The target is the plasmid stabilization system protein ParE from Opitutaceae.

Target sequence: MKASFNRLAEAELIAAARYLQTEAGLGREFLNEYQAWEGRTRRFPASCPEIAPGVRCGFLKRFKYHVTYTIRGDTLRILYVRSARQAPLRNLLRG

Starting nanobody, numbered sequentially along the chain: QVQLQESGGGLVQPGGSLRLSCAASGTDIEFSAMGWYRQAPGKERELVASISVVSTTNYAESVEGRFTISRDNVKNTLYLQMNSLKPEDTAMYYCRDEIDGSWGQGTQVTVSS

Here is the predicted structure of the unmutated complex.
């Protein structure tokens, strides 16, 4: 199955990687964890719990980030990438 | 300030190959998403290839299998390897930082007998 990003979700992933690189020199390690998570989730797209109808949320355990996504045909569609320290999402309006 | 400089364009015969380069400054392309676009005379600028921050690539259907986007994070340089070139590939080619929105000035590719 393929993966694609909502434009804002990709910007969030990049901002997180840049932040972690600046603060701790760990930007590449964060991207590696994301990639491993994405690889597993592309193989088992229904493995992460639903947080709304058709919207699922995975967790990057090392860096404490949530990745919110939908399954769109043969595509894993990434909607949000947010630190677990951020406030919970109130509205899931991205496509 | 992001600055992008394309090079490697030129005149080539059908079936030939070129490699375009895009040297970046003011941004770290390792932590960005990058794209190659092209614009033929009288046509709109169109996406040719993109590479995400996690190196996932996408290609326009018209170039898939013939073109390869890549990057060298040490040189901070984006590449487009163009093989099996056709007259229809004749265009000005632009590099773009997809997050910042910055464009390069372009490099001309001309495929002619």
């Amino acid at each position: 199955m393929k993966a694609s990003f909502n434009r804002l979700a990709e910007a969030e992933l990049i901002a997180a990687a840049r932040y972690l690189q600046t603060e701790a020199g760990l930007g590449r390690e964060f991207l590696n964890e994301y990639q491993a998570w994405e690889g597993r989730t592309r193989r088992f797209p229904a493995s992460c719990p639903e947080i709304a109808p058709g919207v699922r949320c995975g967790f990057l355990k090392r860096f404490k980030y949530h990745v919110t996504y939908t399954i769109r045909g043969d595509t894993l569609r990434i909607l949000y990438v947010r630190s677990a320290r951020q406030a919970p999402l109130r509205n899931l309006l991205r496509g | 300030q992001v600055q992008l400089q394309e090079s490697g364009g030129g005149l080539v015969q059908p079936g030939g190959s070129l490699r375009l380069s895009c040297a970046a400054s003011g941004t770290d392309i390792e932590f960005s998403a990058m794209g190659w676009y092209r614009q033929a005379p009288g046509k709109e600028r169109e996406l040719v290839a993109s590479i995400s921050v996690v190196s996932t690539t996408n290609y326009a259907e018209s170039v898939e299998g013939r073109f390869t986007i890549s990057r060298d994070n040490v040189k901070n340089t984006l590449y487009l390897q163009m093989n099996s070139l056709k007259p229809e590939d004749t265009a000005m080619y632009y590099c773009r930082d997809e997050i910042d929105g910055s464009w390069g000035q372009g490099t001309q590719v001309t495929v002619s007998s």

Every structure and outcome here comes from a prediction model, and nothing has been measured at the bench.

The first candidate changes the nanobody's Ser32 to Asp, Ser52 to Val and Ile99 to Asp, and it ranks far lower than the starting design. The two serines only graze the target, but Ile99 in CDR3 rests against the target's Ile14. Putting a carboxylate on that hydrophobic side chain is plausibly costly. However, the model cannot place the mutant with confidence, so the three mutations cannot be told apart.

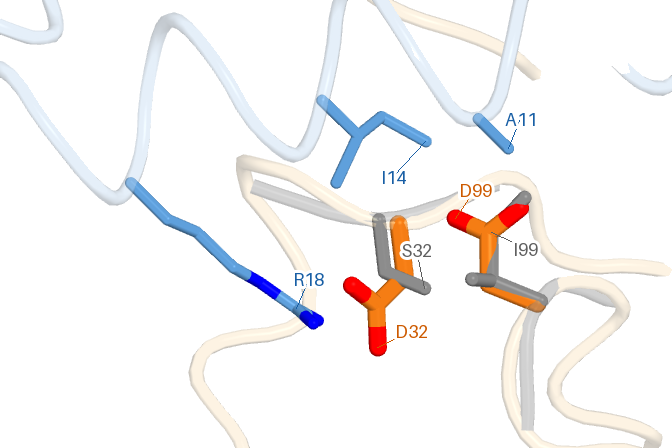
Ile99 to Asp and Ser32 to Asp on the earlier pose, with old side chains gray, new ones orange and the target's Ala11, Ile14 and Arg18 blue. The close-ups each come from a single predicted structure, whose polar contacts are dashed; the discussion ignores those that don't recur across predictions.

Changing Ser32 to Pro and Ala33 to Thr is predicted to weaken binding greatly. These small CDR1 residues sit at the edge of contact, Ser32 by the target's Ile14 and Arg18, and Ala33 by its Glu10 and Ile14. No reliable complex emerges. Proline may distort the loop, or the branched threonine may lack room.

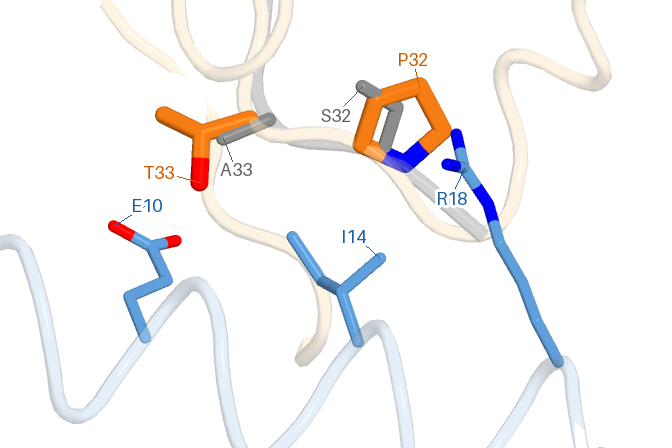
Ser32 to Pro and Ala33 to Thr on the earlier pose, with the target's Glu10, Ile14 and Arg18.

With Glu30 to Asp and Val53 to Leu, the nanobody is much less likely to bind, by the model. Glu30 forms a salt bridge with the target's Arg28. Val53, in CDR2, nestles against the target's Leu13, Ile14 and Leu31 and makes a backbone hydrogen bond to its Glu10. Both mutations conserve chemistry, yet the pose becomes uncertain, perhaps because aspartate is too short or leucine too long.

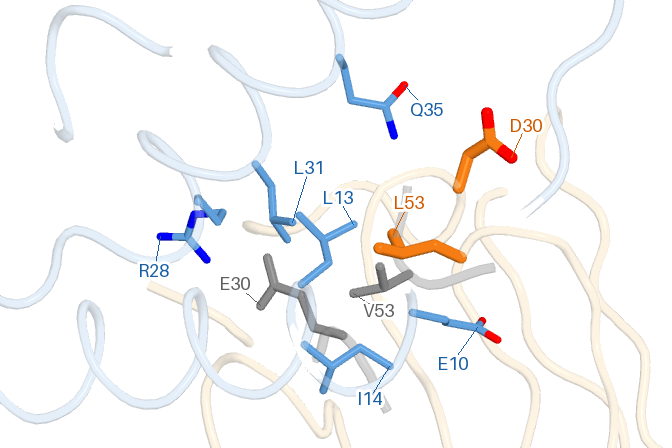
Val53 to Leu and Glu30 to Asp, with the target's Glu10, Leu13, Ile14, Arg28 and Leu31.

Asp100 to Thr, on its own, ranks higher and becomes the current lead. Neither side chain makes a steady contact with the target, so the contacts do not explain the gain. Removing a charge beside Ile99 might help CDR3 settle, but that is conjecture.

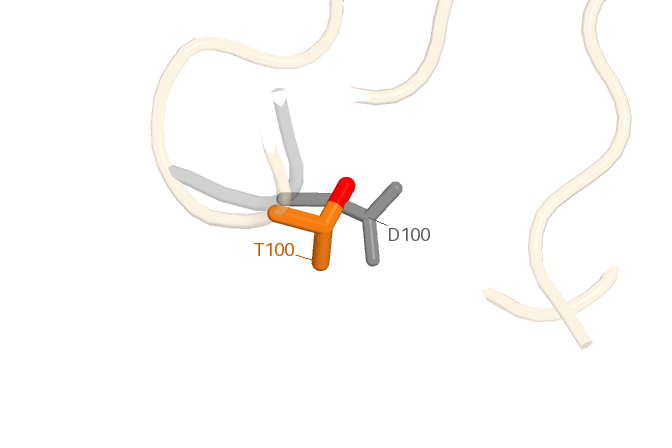
Asp100 to Thr, with no target residue near enough to draw.

The next candidate adds Glu30 to Gln, Phe31 to Trp and Ala33 to Tyr, and is far inferior by the score. In the current lead, Phe31 lies among the target's Ala17, Arg18, Gln21, Gly27 and Leu31, with a backbone hydrogen bond to Arg18. The mutant has no dependable pose. Larger rings at positions 31 and 33 could crowd the helices, while glutamine gives up the charge that pairs with the target's Arg28.

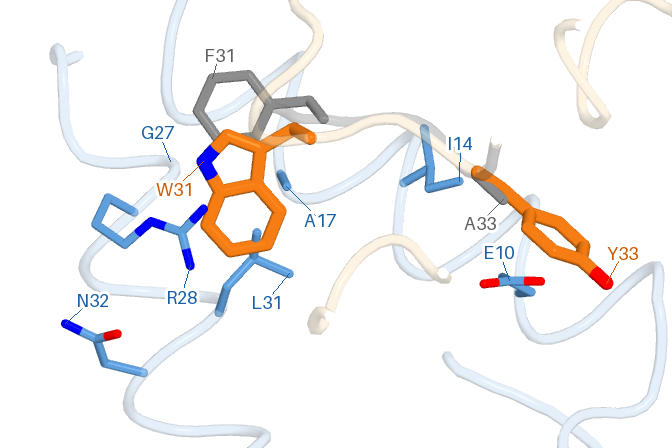
Phe31 to Trp and Ala33 to Tyr on the earlier pose, with target residues including Glu10, Ile14, Ala17, Gly27 and Leu31.

Phe31 to Asp alone is predicted to bind far more weakly. The model no longer finds a convincing complex, and here a single mutation is responsible. Although the target's Arg18 is nearby, the site seems to need a ring that fills the space by the target's Ala17, Gly27 and Leu31. A short, charged side chain would leave that space empty and be costly to bury.

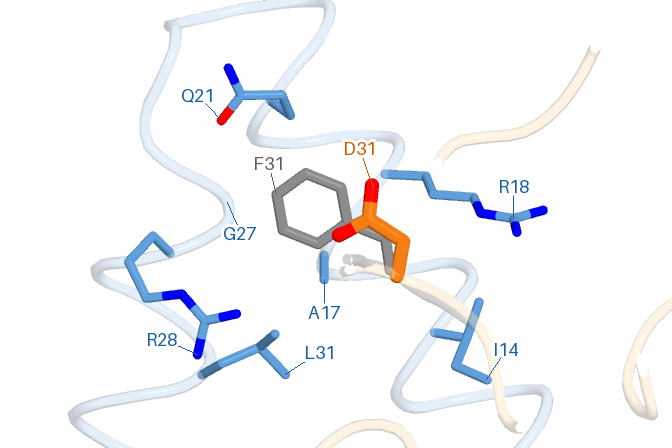
Phe31 to Asp on the earlier pose, with target residues including Ala17, Arg18, Gln21, Gly27 and Leu31.

Pairing Glu30 to Asp with Val53 to Asn ranks far below the current lead. The pose is again unresolved. Asparagine would bring a polar amide to the hydrophobic patch formed by the target's Leu13, Ile14 and Leu31. But the Leu53 candidate also carried Asp30, so a weakened salt bridge to the target's Arg28 could account for both results.

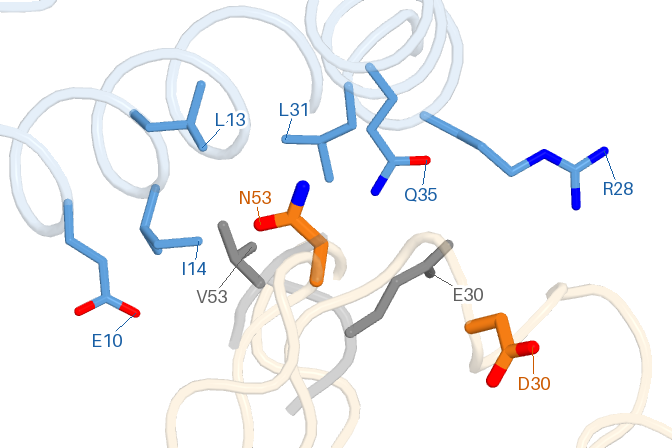
Val53 to Asn and Glu30 to Asp, with the target's Glu10, Leu13, Ile14, Arg28 and Leu31.

Ser32 to Arg together with Val54 to Thr makes binding much less likely, by the model. In the current lead, Val54 leans on the target's Phe5, Tyr34 and Gln35, with a backbone hydrogen bond to Gln35. Threonine keeps its shape but swaps a methyl for a hydroxyl, and Arg32 would put a positive charge near the target's Arg18. Either might be why no clear pose is found.

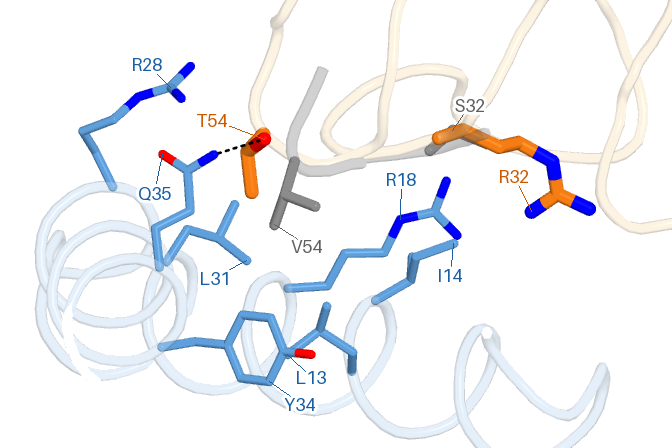
Val54 to Thr and Ser32 to Arg, with target residues including Ile14, Arg18, Tyr34 and Gln35.

A candidate with Ala33 to Phe and Val54 to His is predicted to weaken binding sharply. Both mutations replace a compact side chain with a ring, one beside the target's Glu10 and Ile14, the other against its Phe5, Tyr34 and Gln35. Crowding is a reasonable guess, though the model offers no trustworthy complex to inspect.

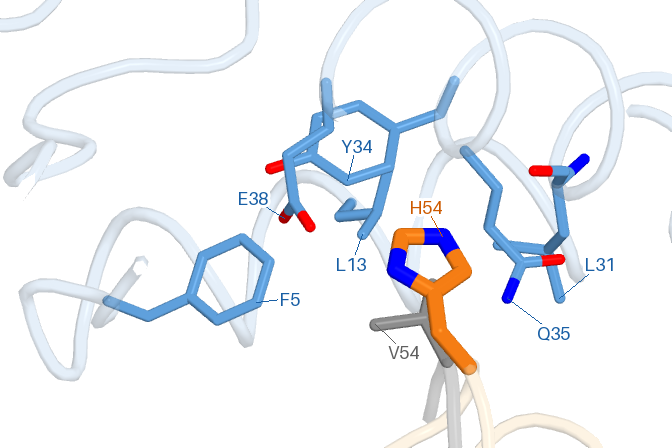
Val54 to His on the earlier pose, with target residues including Phe5, Tyr34 and Gln35.

Glu30 to Gln with Ser32 to Trp is far inferior by the score. The model cannot settle on a docking arrangement. Neutralizing position 30 removes the charge pairing with the target's Arg28, and an indole may be too large for the spot where serine brushes the target's Ile14 and Arg18.

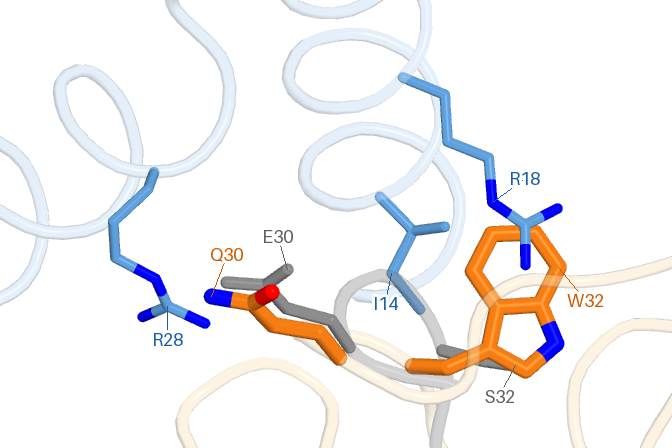
Ser32 to Trp and Glu30 to Gln on the earlier pose, with the target's Ile14, Arg18 and Arg28.

Ser52 to Thr with Gly101 to Glu is predicted to strengthen binding, and both mutations pass into the current lead. Where serine only skimmed the target's Glu10, threonine packs against its Glu10 and Phe5, and the nanobody's Ile99 gains contact with the target's Ala11. Position 101 has no steady partner before or after. An extra methyl filling a small gap is an attractive explanation, but neither mutation is tested alone. Valine, similar in shape, appeared at position 52 only alongside two new aspartates, so it says little about whether the hydroxyl matters.

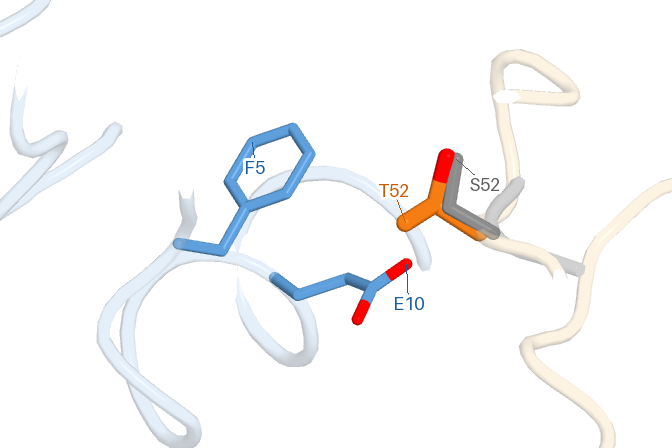
Ser52 to Thr, with the target's Phe5 and Glu10.

Combining Ile29 to Val, Met34 to Leu and Asn58 to Asp ranks higher, and this becomes the current lead. None of these nanobody positions holds a steady contact with the target, before or after. The neighboring Ala33, however, now packs against the target's Glu10. A subtle reseating of CDR1 could be responsible, though no single mutation can take the credit.

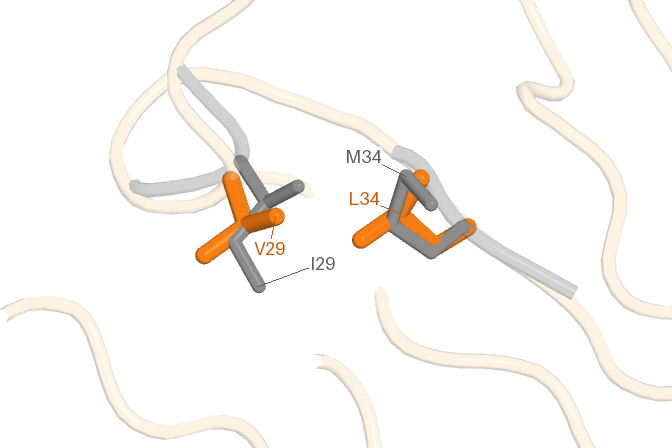
Ile29 to Val and Met34 to Leu, with no target residue close enough to show.

With Thr52 to Asn, Glu98 to Met and Ile99 to Val, the design is predicted to bind more weakly. Asn52 keeps only a light touch on the target's Phe5 and Glu10. Ile99 spanned the target's Glu10, Ala11 and Ile14, whereas the shorter valine holds just Ala11. Position 98 stays marginal to the target's Arg7. The nanobody's Val53 also loses its backbone hydrogen bond to Glu10, and Val54 its contact with Phe5, which suggests a general loosening.

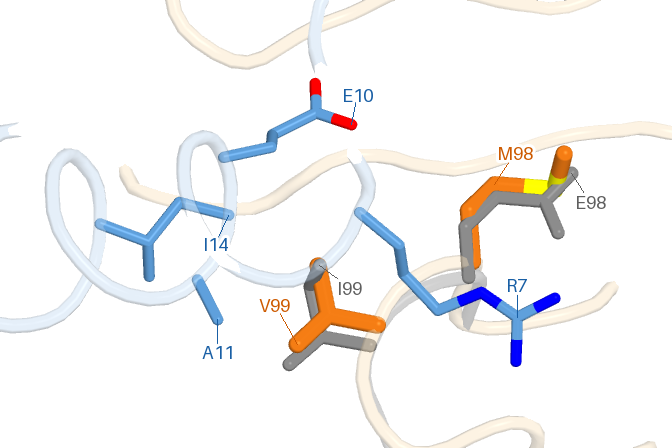
Ile99 to Val and Glu98 to Met, with the target's Arg7, Glu10, Ala11 and Ile14.

Changing the nanobody's Asp28 to Gln ranks about level with the current lead, and is not kept. Either side chain just grazes the target's Arg18, so the charge here seems to matter little. A salt bridge that the current lead has acquired between its Glu101 and the target's Arg7 disappears, without evident cost.

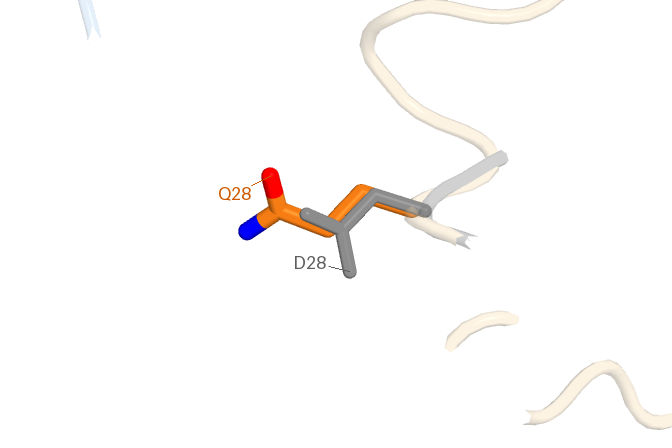
Asp28 to Gln, with no target residue within drawing range.

Phe31 to Thr with Thr52 to Arg is much less likely to bind, by the model. The nanobody shifts, and Thr31 only brushes the target's Leu31, Asn32 and Gln35. The nanobody's Thr27 loses its hydrogen bond to the target's Arg18, and Glu30 its salt bridge to Arg28. Arg52 does form a salt bridge with the target's Glu10, but it sits close to the like-charged Arg7, just as the nanobody's Arg96 now approaches the target's Arg18. New contacts from Val53 to the target's Tyr34 and from Glu98 to its Arg18 do not compensate. The result fits the idea that Phe31 anchors the pose, although Arg52 may also push it aside.

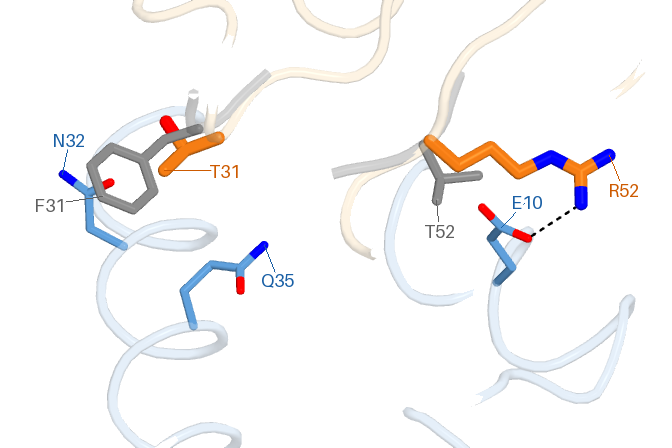
Phe31 to Thr and Thr52 to Arg, with the old binder laid onto the new pose beside the target's Glu10, Asn32 and Gln35.

Thr52 to Glu with Val53 to Pro ranks far lower, and the current lead stands. Glutamate would face the target's own Glu10, while proline has no backbone NH and could disrupt both the hydrogen bond to Glu10 and the fit against the target's Leu13, Ile14 and Leu31. With no credible pose, these remain inferences.

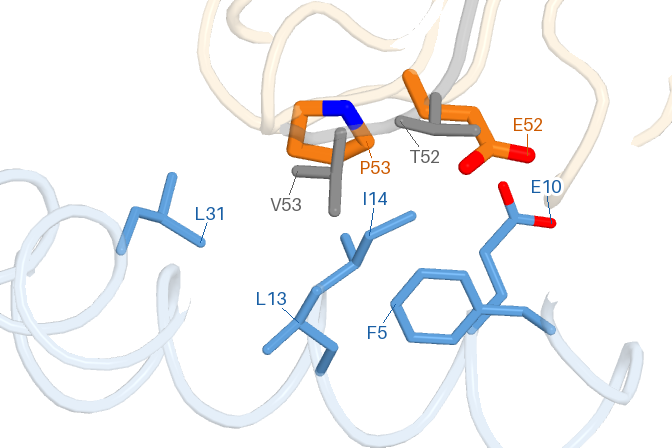
Val53 to Pro and Thr52 to Glu, with the target's Phe5, Glu10, Leu13, Ile14 and Leu31.

The best design overall carries Ile29 to Val, Met34 to Leu, Ser52 to Thr, Asn58 to Asp, Asp100 to Thr and Gly101 to Glu. It ranks far higher than the start, and its interface is predicted with confidence.

Final sequence: QVQLQESGGGLVQPGGSLRLSCAASGTDVEFSALGWYRQAPGKERELVASITVVSTTDYAESVEGRFTISRDNVKNTLYLQMNSLKPEDTAMYYCRDEITESWGQGTQVTVSS

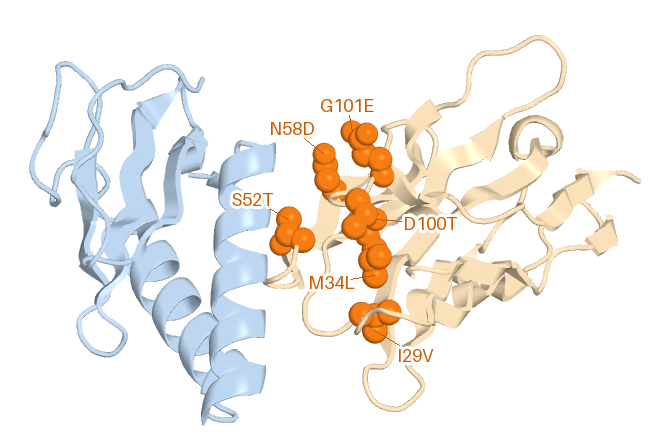
The final complex, with the target pale blue, the nanobody pale orange and the side chains that differ from the start as orange spheres.

Against this largely helical face of ParE, the predictions favor a closely fitted hydrophobic center. The best-supported requirement is the nanobody's Phe31, set among the target's Ala17, Arg18, Gln21, Gly27 and Leu31. Compact, branched side chains complete the fit: Val53 on the target's Leu13, Ile14 and Leu31, Val54 on its Phe5, Tyr34 and Gln35, Thr52 on its Phe5 and Glu10, and Ile99 on its Glu10, Ala11 and Ile14.

Around that center, the model favors polar partners for the target's arginines. The nanobody's Glu30 pairs with Arg28, and its Thr27 and Ser32 hydrogen-bond to Arg18. Glu101 pairs with Arg7, though that bridge appears dispensable.

The predictions argue against charge in the hydrophobic contacts, bulk at nanobody positions 32 and 33, proline in the contacting loops, like charges facing each other, and shortening or neutralizing Glu30. Most of these warnings come from combined mutations and are less certain than the case for Phe31. The computed gains all come with the main contact residues left intact and modest changes made around them.